Researcher: The surface this nanobody covers is a mostly helical patch on acyl carrier protein from Actinomycetes, where exposed hydrophobic side chains lie among charged ones.

The target sequence is: MTQVMSNRMNELREVVAEVLEVEPEEITETSHFVDDHDADSLRAIEILARLEKMYKIEIPQTELPKMENLRAVHDVVKQYAGWQD

The starting nanobody is: EVQLVESGGGLVQPGGSLTLSCAASGSTFSSYIYAWYRQAPGKKRELVAGINEGRNTYYMDSVKGRFTISRDNAKNSVYLQMNSLRAEDTAVYYCAAFLITPDTAEVYWGQGTLVTVSS

Folding the sequences together gives this model.
């Protein structure tokens, strides 16, 4: 459902923006956390930990290389939280 | 490959302090980020604090202002200074080392050190 997907995407954007210390509107679905928002690997680990707590899931640390932009974060969370579109 | 050995855990009264140490062995200590996780009985492991190669840090909200992570590249060691300890800080504390590239994540874990905060 488009509205449910939009709400979930907005939740993820807010978490990522807070961790990266940028405004949510600076983050697009495809902007690169490292290249566009000056993230480092510690911020990636922080994002993963926040999402696990928020959605009460476990995300293997082997997923960290994939979590390079907001769309990828959404896809990883969808997989481990069992989201249906 | 990195091997990690934690030490410094023990029994301490509420309000007390402990310093945890993590001795890293293997190559490229300075290239890794390090973190402390903890796991209380019946709970999931949670990220407590982290430090990157450039010494930027992270702390979970409940420990901010009480815990300090640091690293000493010359000694290949990572430390967690824990002050103003509370009963809810009781857990096994694990040191972890991460090297994350676009292609892979190398993750190594220590065996853990028990911290008990009890009167």
């Amino acid at each position: 459902m488009t509205q449910v997907m939009s709400n979930r995407m907005n939740e993820l954007r807010e978490v990522v923006a807070e961790v990266l210390e940028v405004e949510p509107e600076e983050i697009t679905e495809t902007s690169h956390f490292v290249d566009d928002h000056d993230a480092d690997s510690l911020r990636a680990i922080e994002i993963l930990a926040r999402l696990e707590k928020m959605y009460k899931i476990e995300i293997p640390q082997t997923e960290l290389p994939k979590m390079e932009n907001l769309r990828a974060v959404h896809d990883v969370v969808k997989q481990y939280a069992g989201w249906q579109d | 490959e990195v091997q990690l050995v934690e030490s410094g855990g023990g029994l301490v009264q509420p309000g007390g302090s402990l310093t945890l140490s993590c001795a890293a062995s293997g190559s490229t200590f300075s290239s890794y980020i390090y973190a402390w996780y903890r796991q209380a009985p019946g709970k999931k492991r949670e990220l407590v604090a982290g430090i990157n190669e450039g010494r930027n840090t992270y702390y979970m909200d409940s420990v901010k202002g009480r815990f300090t992570i640091s690293r000493d590249n010359a000694k290949n060691s990572v430390y967690l200074q824990m002050n103003s300890l509370r009963a809810e800080d009781t857990a096994v504390y694990y040191c972890a080392a991460f090297l994350i590239t676009p292609d892979t994540a190398e993750v190594y874990w220590g065996q853990g050190t028990l911290v008990t905060v009890s009167s």

How do they meet?

Modeller: The binder's I33, F98 and I100 gather around target I45, while its N52 and Y58 lie against target L42. Numbering is sequential along each chain rather than by an antibody scheme. All structures and binding effects here are computational predictions, with no experimental measurements behind them.

Researcher: What do I51Y and Y58N do together in CDR2?

Modeller: Computed binding goes down sharply. In the parent sequence, meaning the best design so far, Y58 rests on target L42 and E46, and I51 grazes L42. The mutant has no reliable placement. Lost aromatic packing or added bulk at 51 could be responsible.

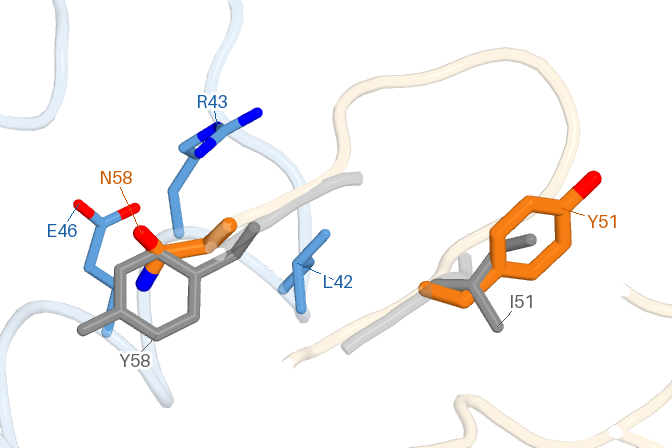
I51Y and Y58N are overlaid on the parent pose near target L42, R43 and E46, with old side chains gray, new ones orange and target residues blue. Each close-up shows one of several predicted models, with close polar atoms joined by dashes; the text counts only contacts that most of the models share.

Researcher: What about N52S in CDR2 with V107P in CDR3?

Modeller: Computed binding is essentially unchanged. Serine keeps the contact with target L42 but loses the hydrogen bond to D40, which binder N56 now supplies, perhaps in compensation. Proline sits more closely against target Q61. Neither mutation is kept.

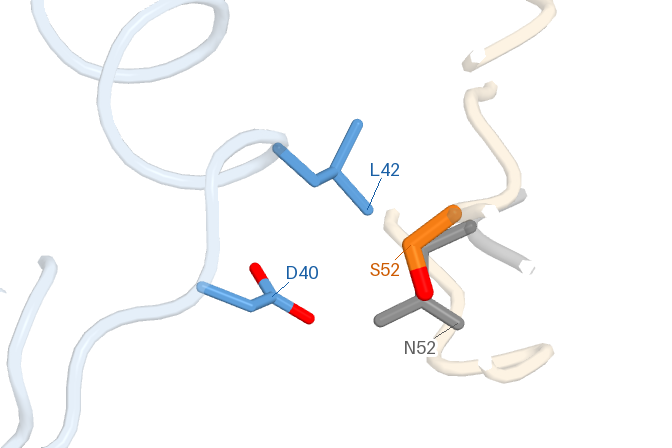
N52S is shown beside target D40 and L42.

Researcher: And F98Y in CDR3?

Modeller: It is computed to be neutral, so F98 stays. The ring still meets target I45 and Q61 and now reaches L64, while both Y98 and binder Y37 hydrogen-bond to Q61. These extra contacts bring no evident benefit.

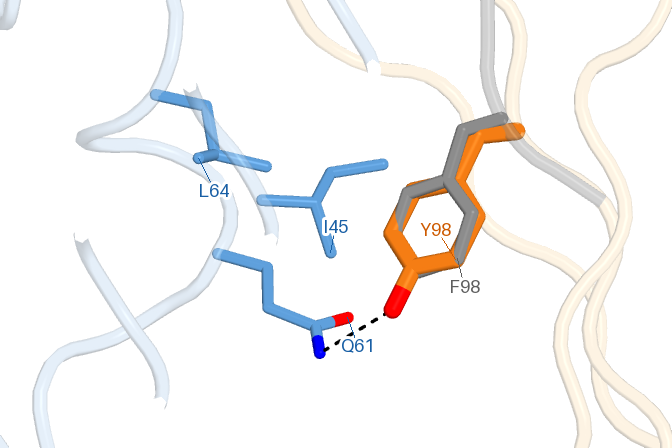
F98Y is shown with target I45, Q61 and L64.

Researcher: Suppose F98Y comes with P102A in the same loop.

Modeller: That pair is computed to be unfavorable. The phenylalanine's contacts with target I45 and Q61 give way to an uncertain pose. P102 only brushes target P65, but since F98Y alone is tolerated, the proline may help shape the loop.

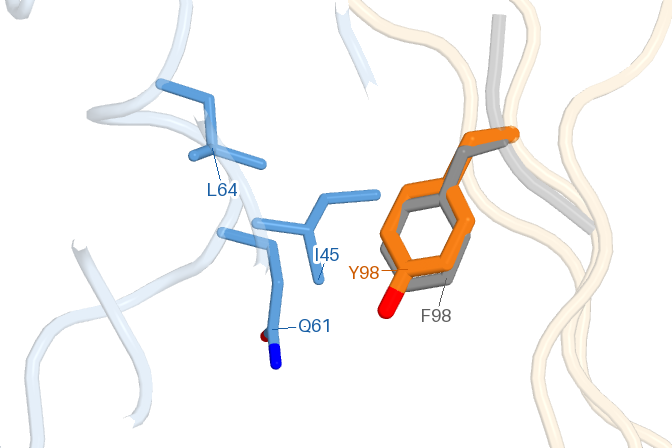
F98Y is superimposed on the parent pose beside target I45, Q61 and L64.

Researcher: How does I33L in CDR1 fare with T57F in CDR2?

Modeller: The modelled interface deteriorates badly. In the parent sequence, I33 nestles against target S41, L42 and I45, and T57 makes a backbone hydrogen bond to target R43. The mutant cannot be placed with confidence, and either change of shape might disturb the fit.

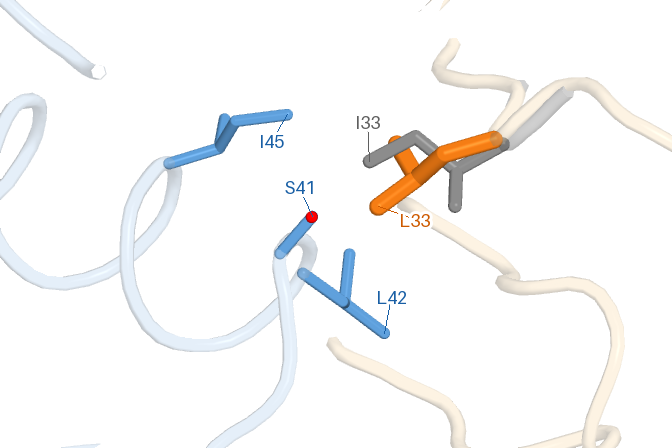
I33L is overlaid on the parent pose near target S41, L42 and I45.

Researcher: What happens with N56R in CDR2?

Modeller: Computed binding goes up, and this becomes the parent sequence. Asparagine hardly reaches the target, whereas arginine forms salt bridges with target D40 and E46 and lies along L42 and R43. Pairing with those acids apparently outweighs the nearby positive charge of R43 and the loss of binder T57's hydrogen bond.

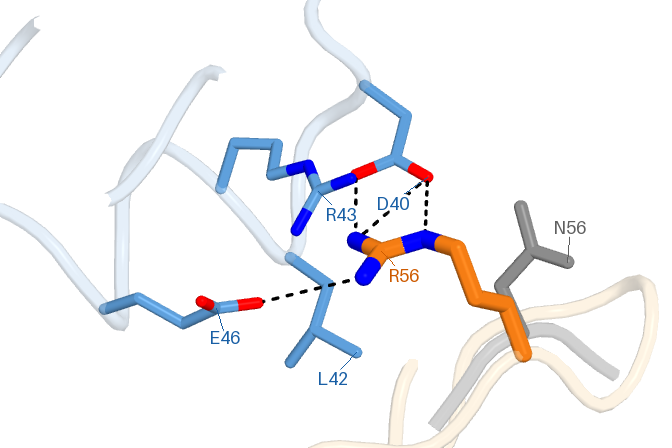
N56R is shown among target D40, L42, R43 and E46.

Researcher: From there, what do I33V and R56H give?

Modeller: The combination is computed to be unfavorable. Valine keeps the contacts with target S41 and L42, though binder I100 slips off target I45. Histidine, shorter than arginine and mostly uncharged, loses both salt bridges, which is the likelier cost.

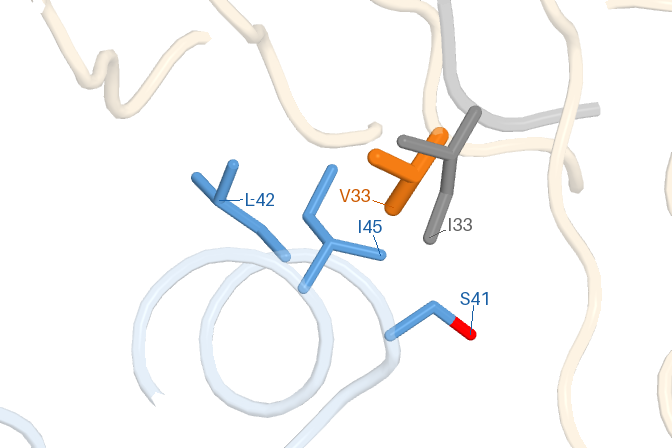
I33V is shown with target S41, L42 and I45.

Researcher: And I33S alone?

Modeller: Computed binding holds about level, and I33 is retained. Serine only skims target S41 and L42, binder F98 and I100 lose contact with target Q61 and I45 respectively, and binder E53 comes near the like-charged target D40. The contacts do not explain this tolerance.

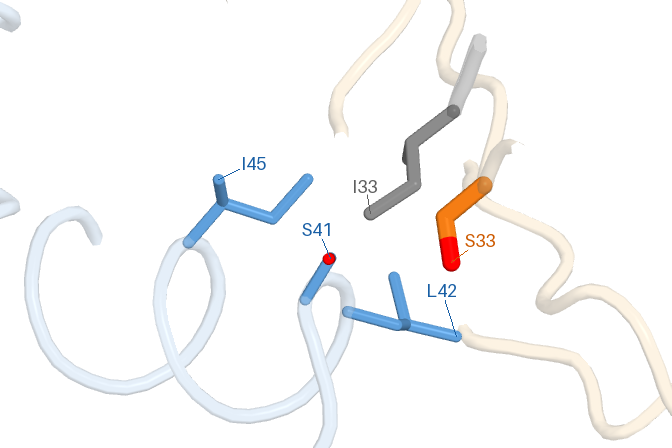
I33S appears beside target S41, L42 and I45.

Researcher: What does V107S do?

Modeller: The modelled interface is about as good as before, and the parent sequence stands. Both side chains merely graze target Q61, suggesting a peripheral position, although binder F98 loses touch with target L64.

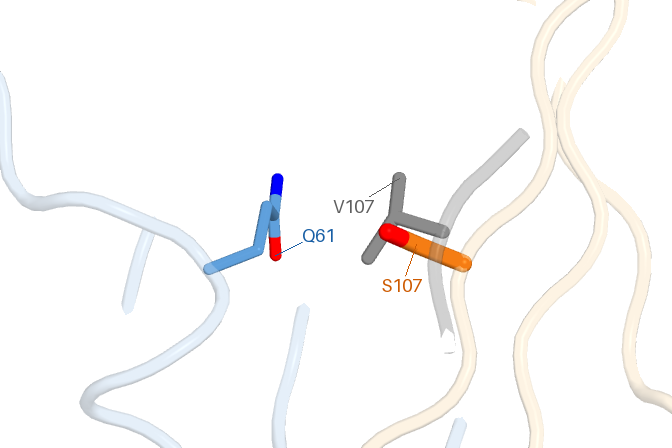
V107S is shown near target Q61.

Researcher: What about Y58G in CDR2 with D103T in CDR3?

Modeller: The modelled interface improves, and both are carried forward. Glycine gives up the ring's packing against target L42 and E46, and binder R56 loses those two partners while keeping D40. In exchange, binder framework residue M60 settles onto target A49 and R50, though binder D61 nears the like-charged target E18. Position 103 scarcely touches target P65 either way. Removing the ring may let the framework approach, and removing an aspartate may suit this acidic target, but neither effect is isolated.

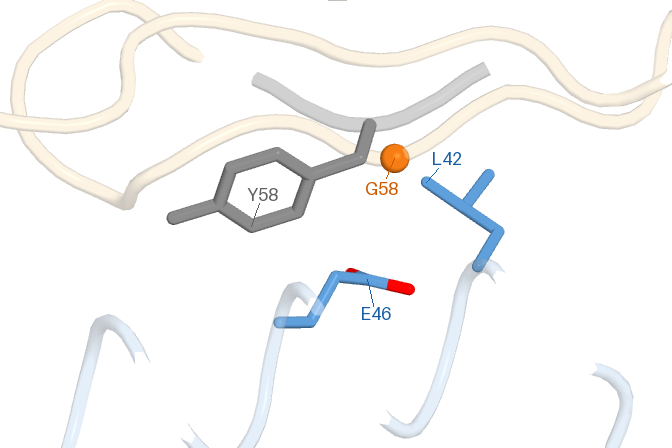
Y58G is shown with target L42 and E46.

Researcher: How do I33Y and R56H compare with that?

Modeller: Computed binding goes down steeply. The parent sequence has I33 against target S41, L42 and I45 and R56 paired with target D40, while the mutant finds no dependable pose. Tyrosine may be too large there, and histidine is a poor substitute for a full charge.

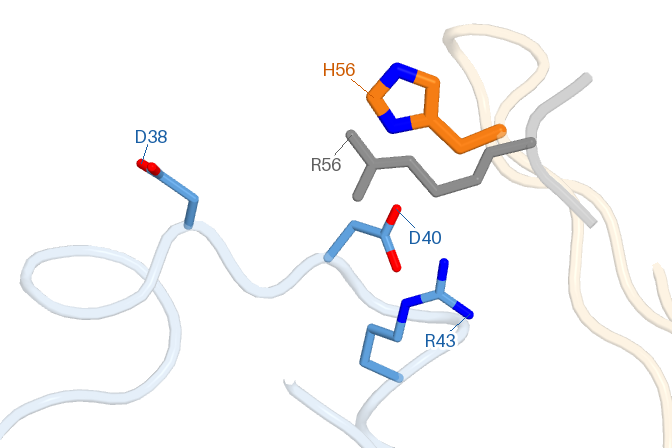
R56H is shown near target D38, D40 and R43.

Researcher: And F98S with A105W, both in CDR3?

Modeller: They are computed to be strongly unfavorable. Phenylalanine covers target I45, Q61 and L64, whereas serine only just reaches I45. Tryptophan trades alanine's contact with target P65 for Q61 and T62. Binder R56 regains target L42 and E46, but binder M60 leaves A49 and R50. A ring added elsewhere does not seem to replace the one at 98.

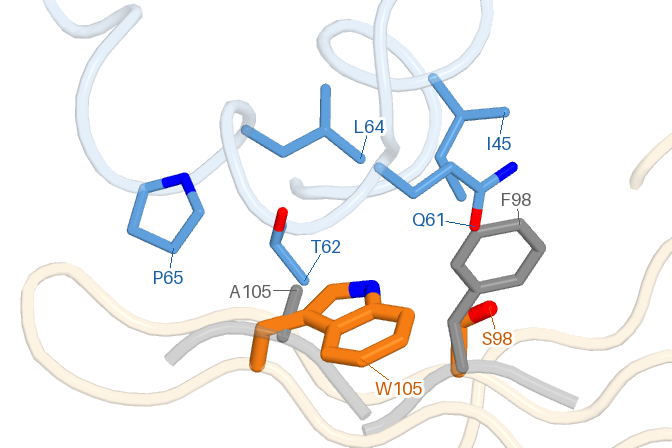
F98S and A105W are shown with target I45, Q61, T62, L64 and P65.

Researcher: What if G58Y restores the tyrosine, alongside Y59D?

Modeller: The modelled interface deteriorates. Y58 meets target E46 again and R56 recovers its second salt bridge, but binder M60 loses target A49 and R50. Aspartate at 59 also drops the tyrosine's faint contacts with target E46 and R50. This fits a ring at 58 holding the framework away, though Y59D may contribute.

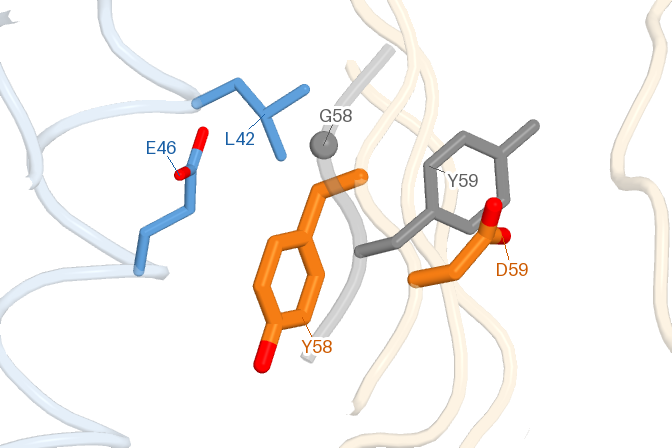
G58Y and Y59D appear beside target L42 and E46.

Researcher: What comes of I33Q with R56H?

Modeller: Computed binding goes down by a large margin. Glutamine touches target S41 and hydrogen-bonds to the L42 backbone, but lacks isoleucine's hydrophobic contact with I45. Histidine loses the salt bridge to target D40, and binder F98 loses target L64. Every mutant containing R56H fares worse, though each also changes position 33.

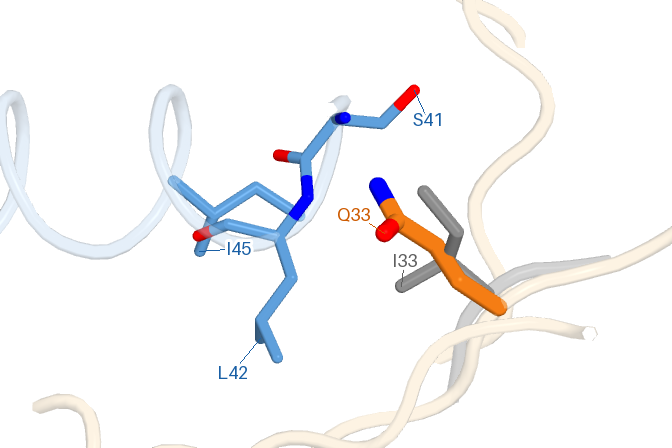
I33Q is shown with target S41, L42 and I45.

Researcher: And S31A in CDR1 with E53Q in CDR2?

Modeller: This pair is computed to be favorable and joins the parent sequence. Neither position touches the target consistently, before or after, although binder A105 gains contact with target L64. Direct contacts explain little here. Removing a negative charge may ease repulsion from the acidic target.

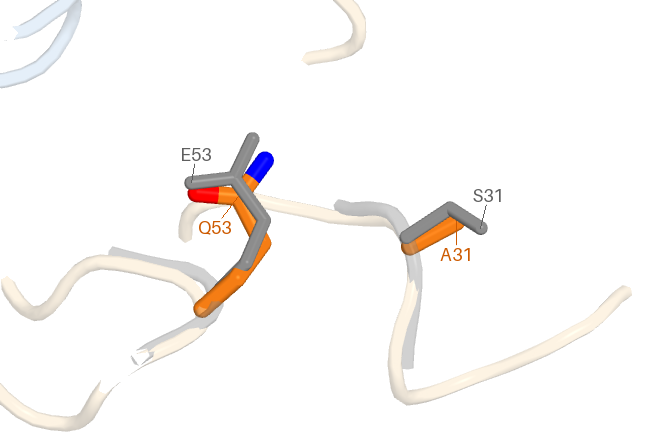
S31A and E53Q are shown with no target residue close enough to draw.

Researcher: What do F98L and P102I do?

Modeller: Computed binding goes down. Leucine keeps target I45 but loses Q61 and L64, while isoleucine at 102 brushes target H32 as well as P65. Binder Y37 and I100 gain hydrogen bonds, but the framework's salt bridges to target K53 and R50 disappear. Either reduced coverage at 98 or a looser loop could account for it.

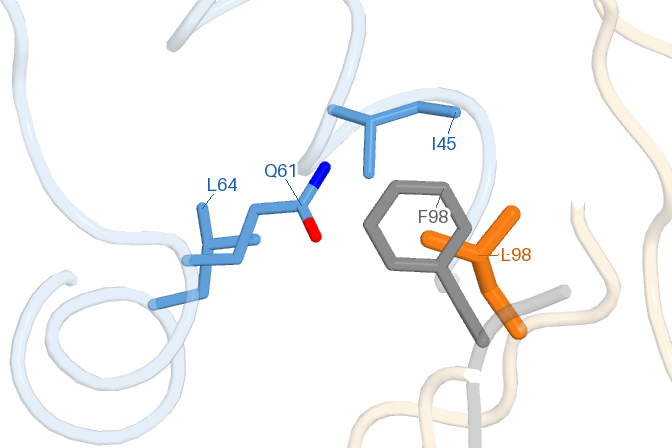
F98L is shown beside target I45, Q61 and L64.

Researcher: What about G50Q in CDR2?

Modeller: The modelled interface deteriorates severely. Glycine lies just within reach of target L42, and with glutamine no trustworthy pose emerges. There is probably no room for a long side chain.

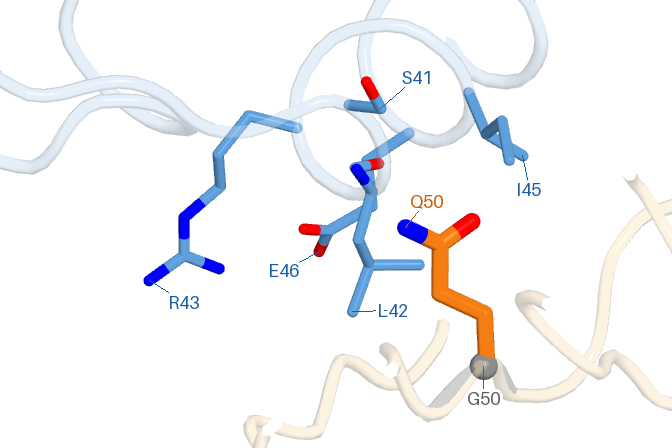
G50Q is overlaid on the parent pose near target S41, L42, R43, I45 and E46.

Researcher: Which design comes out best overall?

Modeller: The one carrying S31A, E53Q, N56R, Y58G and D103T. Its predicted binding is far better than at the start, and its interface is modelled with confidence.

Its sequence is: EVQLVESGGGLVQPGGSLTLSCAASGSTFSAYIYAWYRQAPGKKRELVAGINQGRRTGYMDSVKGRFTISRDNAKNSVYLQMNSLRAEDTAVYYCAAFLITPTTAEVYWGQGTLVTVSS

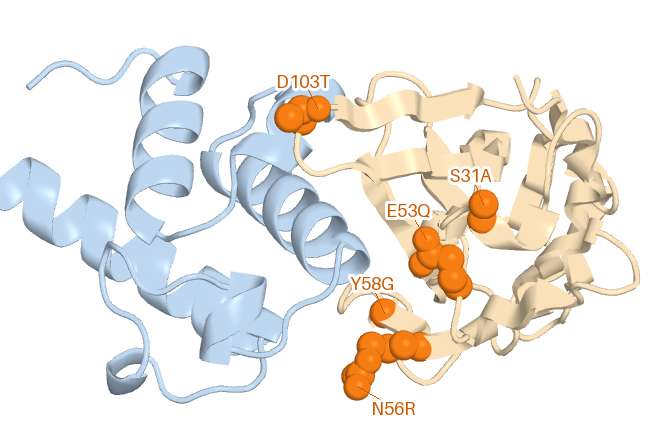
The whole final complex is shown with the target pale blue, the binder pale orange and side chains that differ from the start as orange spheres.

Researcher: So what does this target want from a binder?

Modeller: The predictions favor hydrophobic cover over target L42, I45, L64 and P65, supplied by binder I33, F98, I100 and A105. Position 98 does best with an aromatic ring, either phenylalanine or tyrosine. Position 33 tolerates serine, but mutants with leucine, valine, tyrosine or glutamine there all fare worse, each alongside another mutation.

Around that core, they favor complementary charges: binder R56 with target D40, binder E46 with target K53, and binder D61 with target R50. Glycine at 58, which appears to let binder M60 reach target A49 and R50, is favored as part of a pair, as are neutral residues at 53 and 103. The predictions argue against a long side chain at 50 and, less certainly because the mutations come in pairs, against histidine at 56, losing the ring at 98 or replacing the proline at 102.